# Editing a nanobody against YhcF

The target was YhcF, a GntR-family DNA-binding transcriptional regulator from Eubacteriales, and the binder was a 117-residue nanobody. Every structure and outcome here came from a prediction model, and none was measured.

Target sequence: MEFRTDIPIYRQIATSIKEQIASGCLHPGDKLLSVREYSVFYEVSALTIQRAMQLLDREGVIHSQKGVGSFVKDGAGEIVKKDMVARLVKEFVTSMKNTGASKDEIMKLVEREAGEQEYDGT

Starting nanobody: QVQLQESGGGLVQPGGSLRLSCAASGSFSSGDSMGWYRQAPGKQRELVAAISGRGVTDYADSVKGRFTISRDNAKNTVYLQMNSLKPEDTAVYYCTAITAPTLREYWGQGTQVTVSS

Co-folded model of the target and the binder:
């Protein structure tokens, strides 16, 4: 996997794992890959993986059981979804402001687009 | 989906050699990592060796210097050359793969290796 140079590698790894939870590839109670397995896959040091895992633990996404491994916490999916939505909204608003859009213009465009797109569960 | 097919297991005398092969098919790419685990009767599965898509390797301490993992990306195949085999190496050996971008782990059916005089 190639990493961006402007974001710390351990944060990119933590984001990758959160994406697996958000997409439904990992579920609450699932055991994560070991530090060794992640280290080989991502081609990074064990220390880098440990930093990513510590970040996920601090965010309430996983918990570690000594001698057993790390597991997806109950409620991780909601935490991850909230974090991803907040990040997407922040990035969108920043990008729109960079085009010169006003707050009112941004709100109108979002309202129009949300009304045009189909939602799951219709 | 990835399918993994192991071959090369069998019975061998102590000090002997075997070469395991594992062919991957389905949604497998050269960027995926592959590896070998083993499980002896009554014991937990343990990592034996792993190799990344770019050839970065990791070995269990118990097999370093005796086992060599390699891969042929053109054939989507991983090999485990096992030299200087000991009775303690007796186990079912499982091929594994970890696929991008989902990092799902896939397992083969296993191949028996028995080291016995």
């Amino acid at each position: 996997m190639e990493f961006r140079t402007d974001i710390p590698i351990y944060r990119q790894i933590a984001t990758s794992i959160k994406e697996q939870i958000a997409s439904g590839c990992l579920h609450p109670g699932d055991k994560l890959l070991s530090v060794r397995e992640y280290s080989v896959f991502y081609e990074v040091s064990a220390l880098t993986i440990q930093r990513a895992m510590q970040l996920l633990d601090r965010e309430g996404v996983i918990h570690s059981q000594k001698g057993v491994g790390s597991f997806v916490k109950d409620g991780a999916g909601e935490i991850v979804k909230k974090d991803m939505v907040a990040r997407l909204v922040k990035e969108f608003v920043t990008s729109m402001k960079n085009t010169g859009a006003s707050k009112d213009e941004i709100m109108k465009l979002v309202e129009r687009e949300a009304g045009e797109q189909e939602y799951d569960g219709t | 989906q990835v399918q993994l097919q192991e071959s090369g297991g069998g019975l061998v005398q102590p000090g002997g050699s075997l070469r395991l092969s594992c062919a991957a098919s389905g949604s497998f790419s050269s960027g995926d990592s592959m590896g070998w685990y083993r499980q002896a009767p009554g014991k937990q599965r343990e990592l034996v060796a792993a190799i990344s898509g770019r050839g970065v390797t990791d070995y269990a301490d118990s097999v370093k210097g005796r086992f060599t993992i390699s891969r042929d990306n053109a054939k989507n195949t991983v090999y485990l050359q096992m030299n200087s085999l000991k009775p303690e190496d007796t186990a079912v050996y499982y091929c594994t793969a970890i696929t991008a971008p989902t990092l799902r782990e896939y397992w083969g059916q296993g191949t028996q290796v028995t080291v016995s005089s």

Numbering runs sequentially along each chain, without an antibody scheme. The nanobody sat mainly on a helical stretch of the target, from Arg36 to Tyr42. In CDR2, its Asp58 and Arg54 formed salt bridges with target Arg36 and Glu43, respectively. In CDR3, Ile98, Ala100 and Leu103 gathered around target Phe41, while framework Tyr37 hydrogen-bonded to target Glu37.

All edits were to the nanobody, each set made on the running best, initially this design.

## Mutant 1

Ile51→Leu, Asp58→Ser and Leu103→Ile yielded a binder predicted to grip far less firmly than the running best. No reliable pose emerged. Serine could not replace Asp58's salt bridge to target Arg36, a plausible cost, though Leu103's broad hydrophobic contact was also at stake.

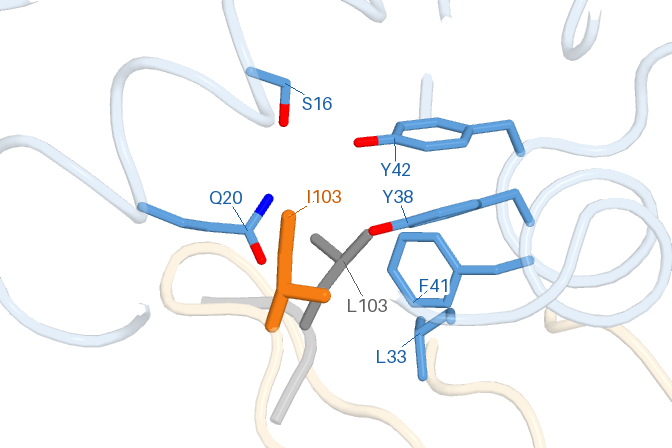
Leu103→Ile overlaid on the earlier pose near target Gln20, Tyr38 and Phe41, with the old side chain gray, the new orange and the target blue. Only one of the repeated predictions is pictured each time, with dashes for its possible hydrogen bonds; some don't hold up in repeat predictions, and the text doesn't count them.

## Mutant 2

After Ser33→Ile, Ile51→Met and Arg54→Asn, modelled binding moved sharply downward. The model could not place this binder with confidence. Asparagine removed the charge that had paired with target Glu43, and isoleucine added bulk in CDR1, where Ser33 had rested against target Phe41.

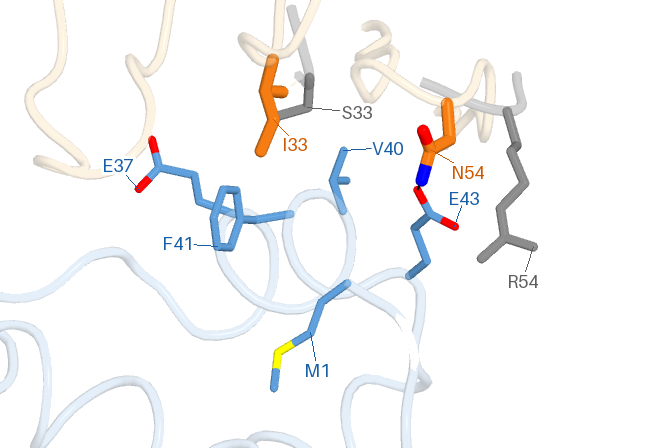
Arg54→Asn and Ser33→Ile, with target Val40, Phe41 and Glu43.

## Mutant 3

The Asp58→Arg, Thr99→Val and Leu103→Ile variant seemed, computationally, to bind far more weakly than the running best. Its pose was uncertain. Arginine at 58 would face the target's own Arg36, probably turning attraction into repulsion. Thr99 had only grazed target Phe41.

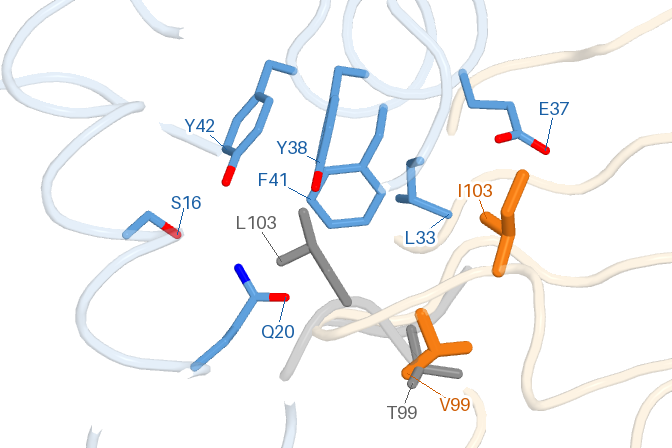
Leu103→Ile and Thr99→Val overlaid on the earlier pose, with target Leu33, Tyr38 and Phe41.

## Mutant 4

Following Ser52→His, Asp58→Glu and Thr99→Phe, the target was expected to be bound much worse, and no dependable pose was found. Ser52 had fitted against target Val40 and hydrogen-bonded to Glu43, where a ring may be too large. Glutamate kept the charge at 58 but lengthened its reach.

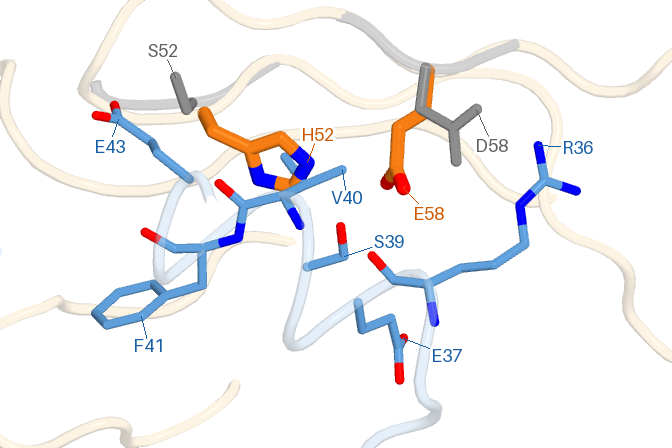
Ser52→His and Asp58→Glu overlaid on the earlier pose, with target Arg36, Val40 and Glu43.

## Mutant 5

Gly53→Ser, Arg54→Ile and Asp58→Glu fell far short of the running best in predicted binding. The complex stayed unresolved. Both salt-bridging residues changed together, and isoleucine offered no charge to target Glu43.

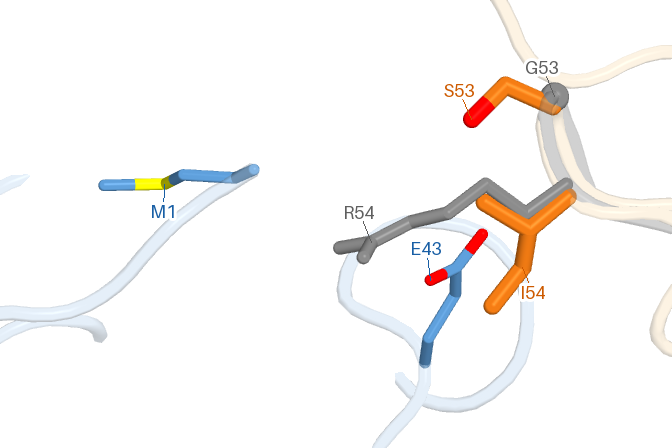
Arg54→Ile and Gly53→Ser overlaid on the earlier pose, with target Met1 and Glu43.

## Mutant 6

Ser33→Ile, Val56→Tyr and Asp58→Tyr amounted to a large predicted setback, with no trustworthy placement. Val56 had lain against target Glu43, and Asp58 against Val40. Two aromatic rings may have crowded that surface while sacrificing the charge pair with target Arg36.

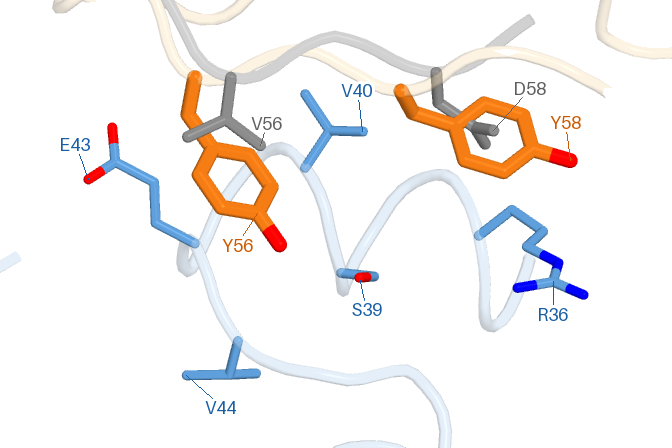
Val56→Tyr and Asp58→Tyr, with target Arg36, Val40 and Glu43.

## Mutant 7

Ser52→Gly, Gly53→Glu and Leu103→Ile produced a firmer predicted grip, and all three edits were carried forward.

The contacts did not readily explain the gain. Glycine gave up Ser52's hydrogen bond, and Glu53 only brushed the target. Ile103 kept target Gln20 and Phe41 but lost Leu33, Tyr38 and Tyr42. Possibly in compensation, the nanobody's Gly55 gained a backbone hydrogen bond to target Glu43, Asp32 met Phe41, and Ser33 shifted to Val40. Ile103 alone was therefore unlikely to explain mutants 1 and 3.

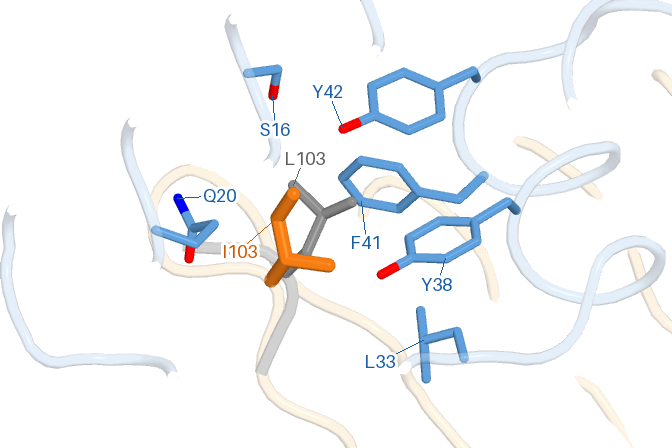
Leu103→Ile, with target Gln20, Leu33, Tyr38, Phe41 and Tyr42.

## Mutant 8

Per the model, Ser33→Arg, Ile51→Phe and Tyr59→Thr sent binding steeply downward. No convincing pose remained. Arginine was perhaps too large beside target Val40. Ile51 had hardly touched the target, but this position usually points into a nanobody's core, so replacing it could have disturbed CDR2.

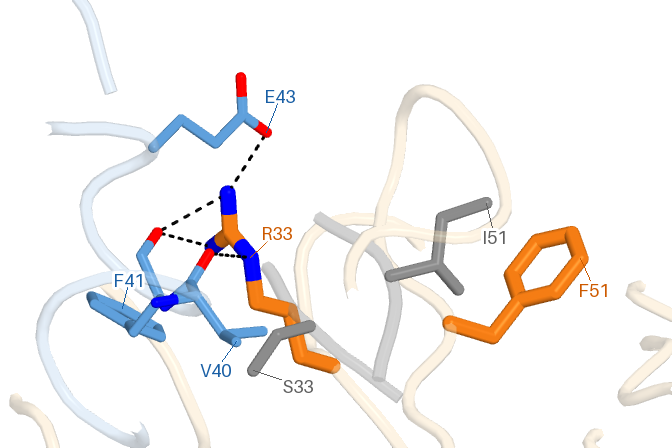
Ser33→Arg and Ile51→Phe, with target Val40, Phe41 and Glu43.

## Mutant 9

The Arg54→Ser, Tyr59→Asp and Ile98→Val variant appeared in the model to bind less strongly than the running best. Ser54 hydrogen-bonded to target Glu43 but lost the salt bridge, and the backbone bonds from Gly55 and Val56 to Glu43 vanished, though Glu53 gained one. Asp59 lost the backbone bond to target Arg36. Val98 kept its contacts with target Leu33 and Phe41, suggesting the cost lay in CDR2.

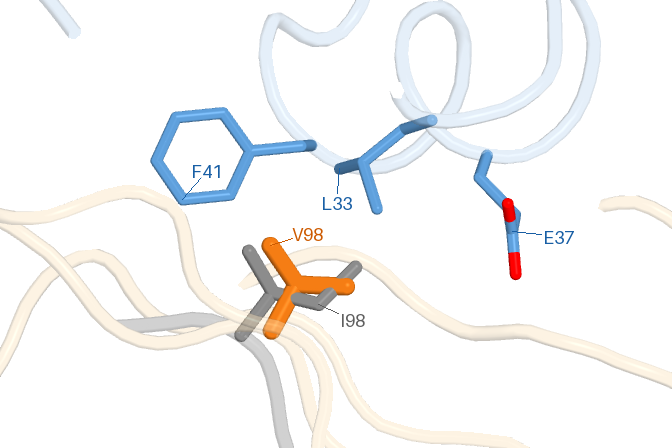
Ile98→Val, with target Leu33, Glu37 and Phe41.

## Mutant 10

With Ser33→Thr, Tyr59→Phe and Thr102→Ser, the target was predicted to be bound worse. Thr33 still touched target Val40 and Ser102 still touched Cys25, but Phe59 lost the backbone hydrogen bond to Arg36. Phenylalanine has the same backbone as tyrosine, so a small shift in position seemed likely.

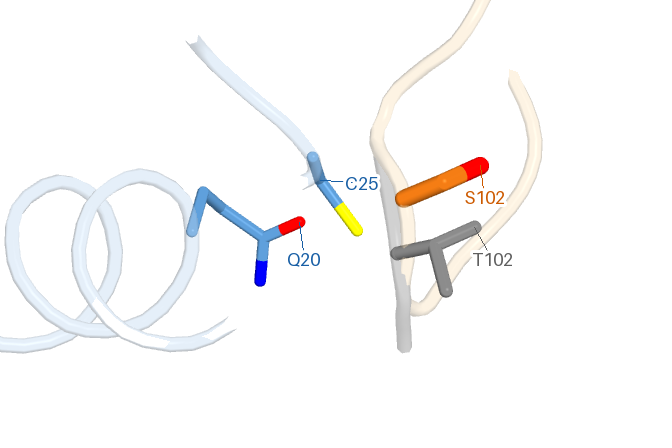
Thr102→Ser, with target Gln20 and Cys25.

## Mutant 11

Ile51→Pro, Tyr59→Gly and Arg104→Tyr badly underperformed the running best in computed binding, leaving the pose undetermined. Proline and glycine both tend to disrupt strands, and may have unsettled the segment facing target Arg36 and Val40. Arg104 had only skimmed target Cys25.

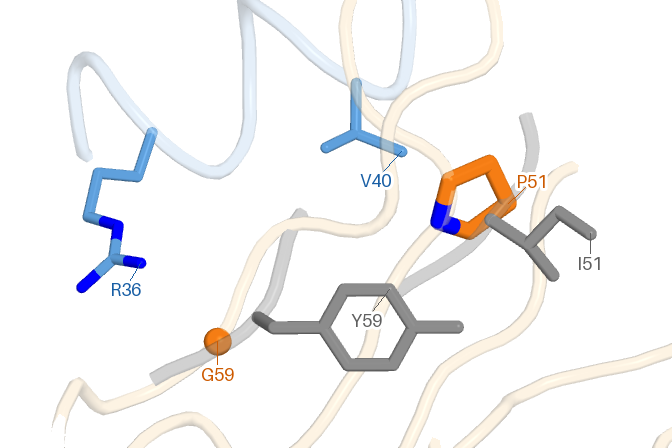
Tyr59→Gly and Ile51→Pro overlaid on the earlier pose, with target Arg36 and Val40.

## Mutant 12

Ile51→Thr, Arg54→Lys and Glu105→Val were a major predicted setback. The model settled on no pose. Valine removed a negative charge near target Glu37, which should have helped. However, lysine lacks arginine's forked hydrogen-bonding group for target Glu43, and threonine made position 51 more polar.

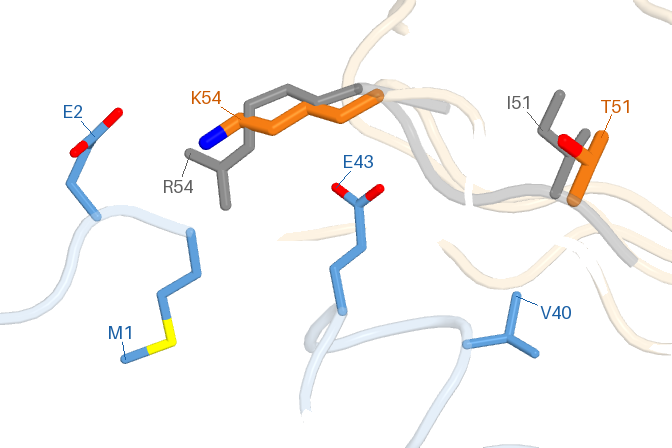
Arg54→Lys and Ile51→Thr, with target Val40 and Glu43.

## Mutant 13

Arg54→Lys, Gly55→Ala and Glu105→Leu gave a far looser predicted grip and no credible pose. Lysine again replaced arginine, and alanine may have strained the turn where Gly55's backbone had bonded to target Glu43. Any relief from removing Glu105's charge was not enough.

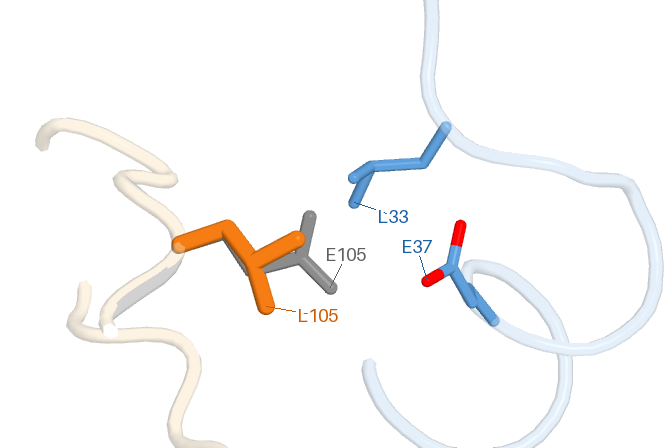
Glu105→Leu overlaid on the earlier pose, with target Leu33 and Glu37.

## Mutant 14

After Glu53→Lys, Ile103→Val and Glu105→Lys, modelled binding moved upward, making this the running best. Lys105 turned a like-charge encounter with target Glu37 into a salt bridge, the likeliest contributor, though it was not tested alone. Lys53 barely reached target Glu43 but replaced a negative charge near it. Val103 kept its contacts with target Gln20 and Phe41, and Ala100 regained Phe41.

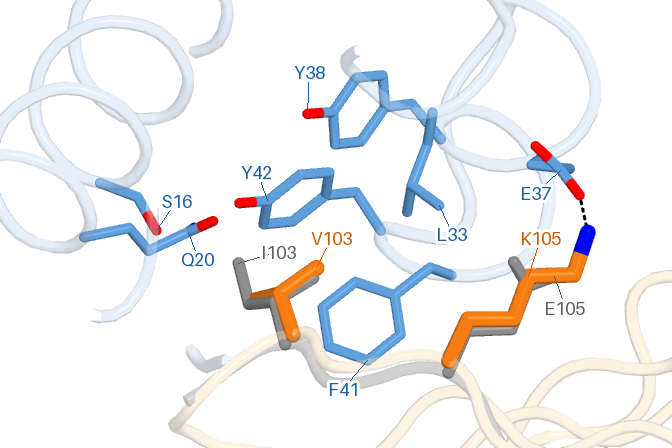
Ile103→Val and Glu105→Lys, with target Gln20, Glu37 and Phe41.

## Mutant 15

The Ser33→Gly, Tyr59→Trp and Val103→Phe variant was predicted to bind far less strongly than the running best. Ser33 had been back against target Phe41, and glycine nearly lost that contact. Trp59 kept the backbone bond to target Arg36, while Phe103 reached no new partners. Ala100 left Phe41, and Gly55 and Val56 lost their backbone bonds to target Glu43, suggesting a wider loosening.

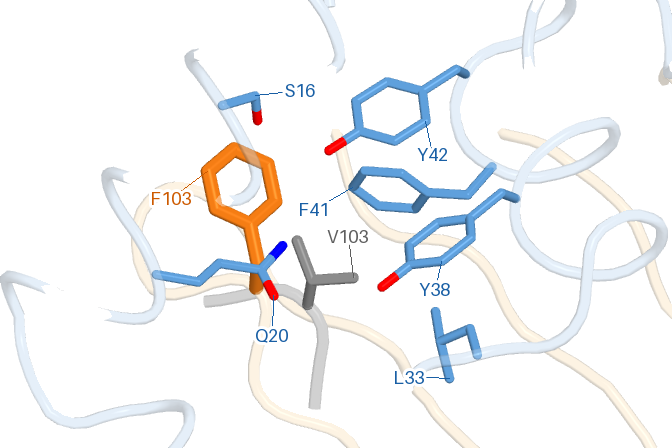
Val103→Phe, with target Gln20, Tyr38 and Phe41.

## Mutant 16

Following Gly31→Leu, Gly52→Ser and Thr99→Ser, the target was expected to be bound better, and the edits were kept. The restored Ser52 again nestled against target Val40 and hydrogen-bonded to Glu43. Leu31 made no lasting contact, and Ser99 only grazed target Phe41. Gly55, Val56 and Tyr59 lost their backbone bonds, while framework Leu47 gained one to target Arg36 and Asp58 packed against that arginine. Given these trades, no single edit could be credited.

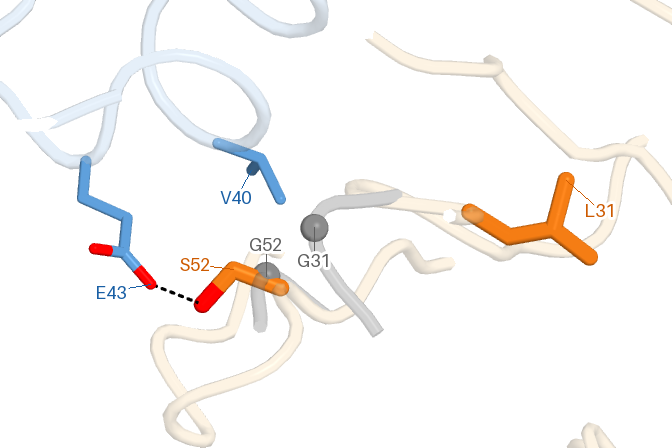
Gly52→Ser and Gly31→Leu, with target Val40 and Glu43.

## The final design

Mutant 16 was the overall best, with a confidently modelled interface and far stronger predicted binding than the start. Its net edits were Gly31→Leu, Gly53→Lys, Thr99→Ser, Leu103→Val and Glu105→Lys.

Final sequence: QVQLQESGGGLVQPGGSLRLSCAASGSFSSLDSMGWYRQAPGKQRELVAAISKRGVTDYADSVKGRFTISRDNAKNTVYLQMNSLKPEDTAVYYCTAISAPTVRKYWGQGTQVTVSS

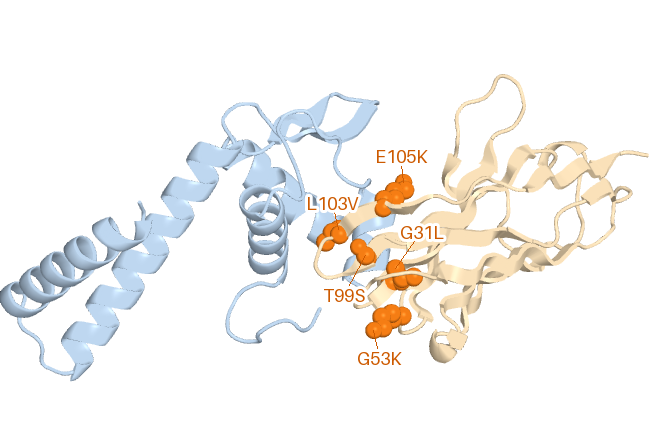
The final complex, with the target pale blue, the binder pale orange and side chains differing from the start as orange spheres.

## What this target wants

The predictions favored matching the target's charges: nanobody Asp58 for Arg36, Arg54 for Glu43, and Lys105 for Glu37, supported by Tyr37's hydrogen bond. Around target Phe41 they favored aliphatic side chains in Ile98, Ala100 and Val103, with a small Ser33 alongside. Beside target Val40, they favored compact Ala50 and Ser52, the serine also bonding to Glu43.

Every mutant that replaced Ser33, Ile51, Arg54, Asp58 or Tyr59 fared worse, even with conservative swaps, although edits always came in groups and blame remained uncertain. The predictions argued for leaving those positions alone, and for avoiding added bulk at 52, 56 and 103 or a negative charge facing target Glu37.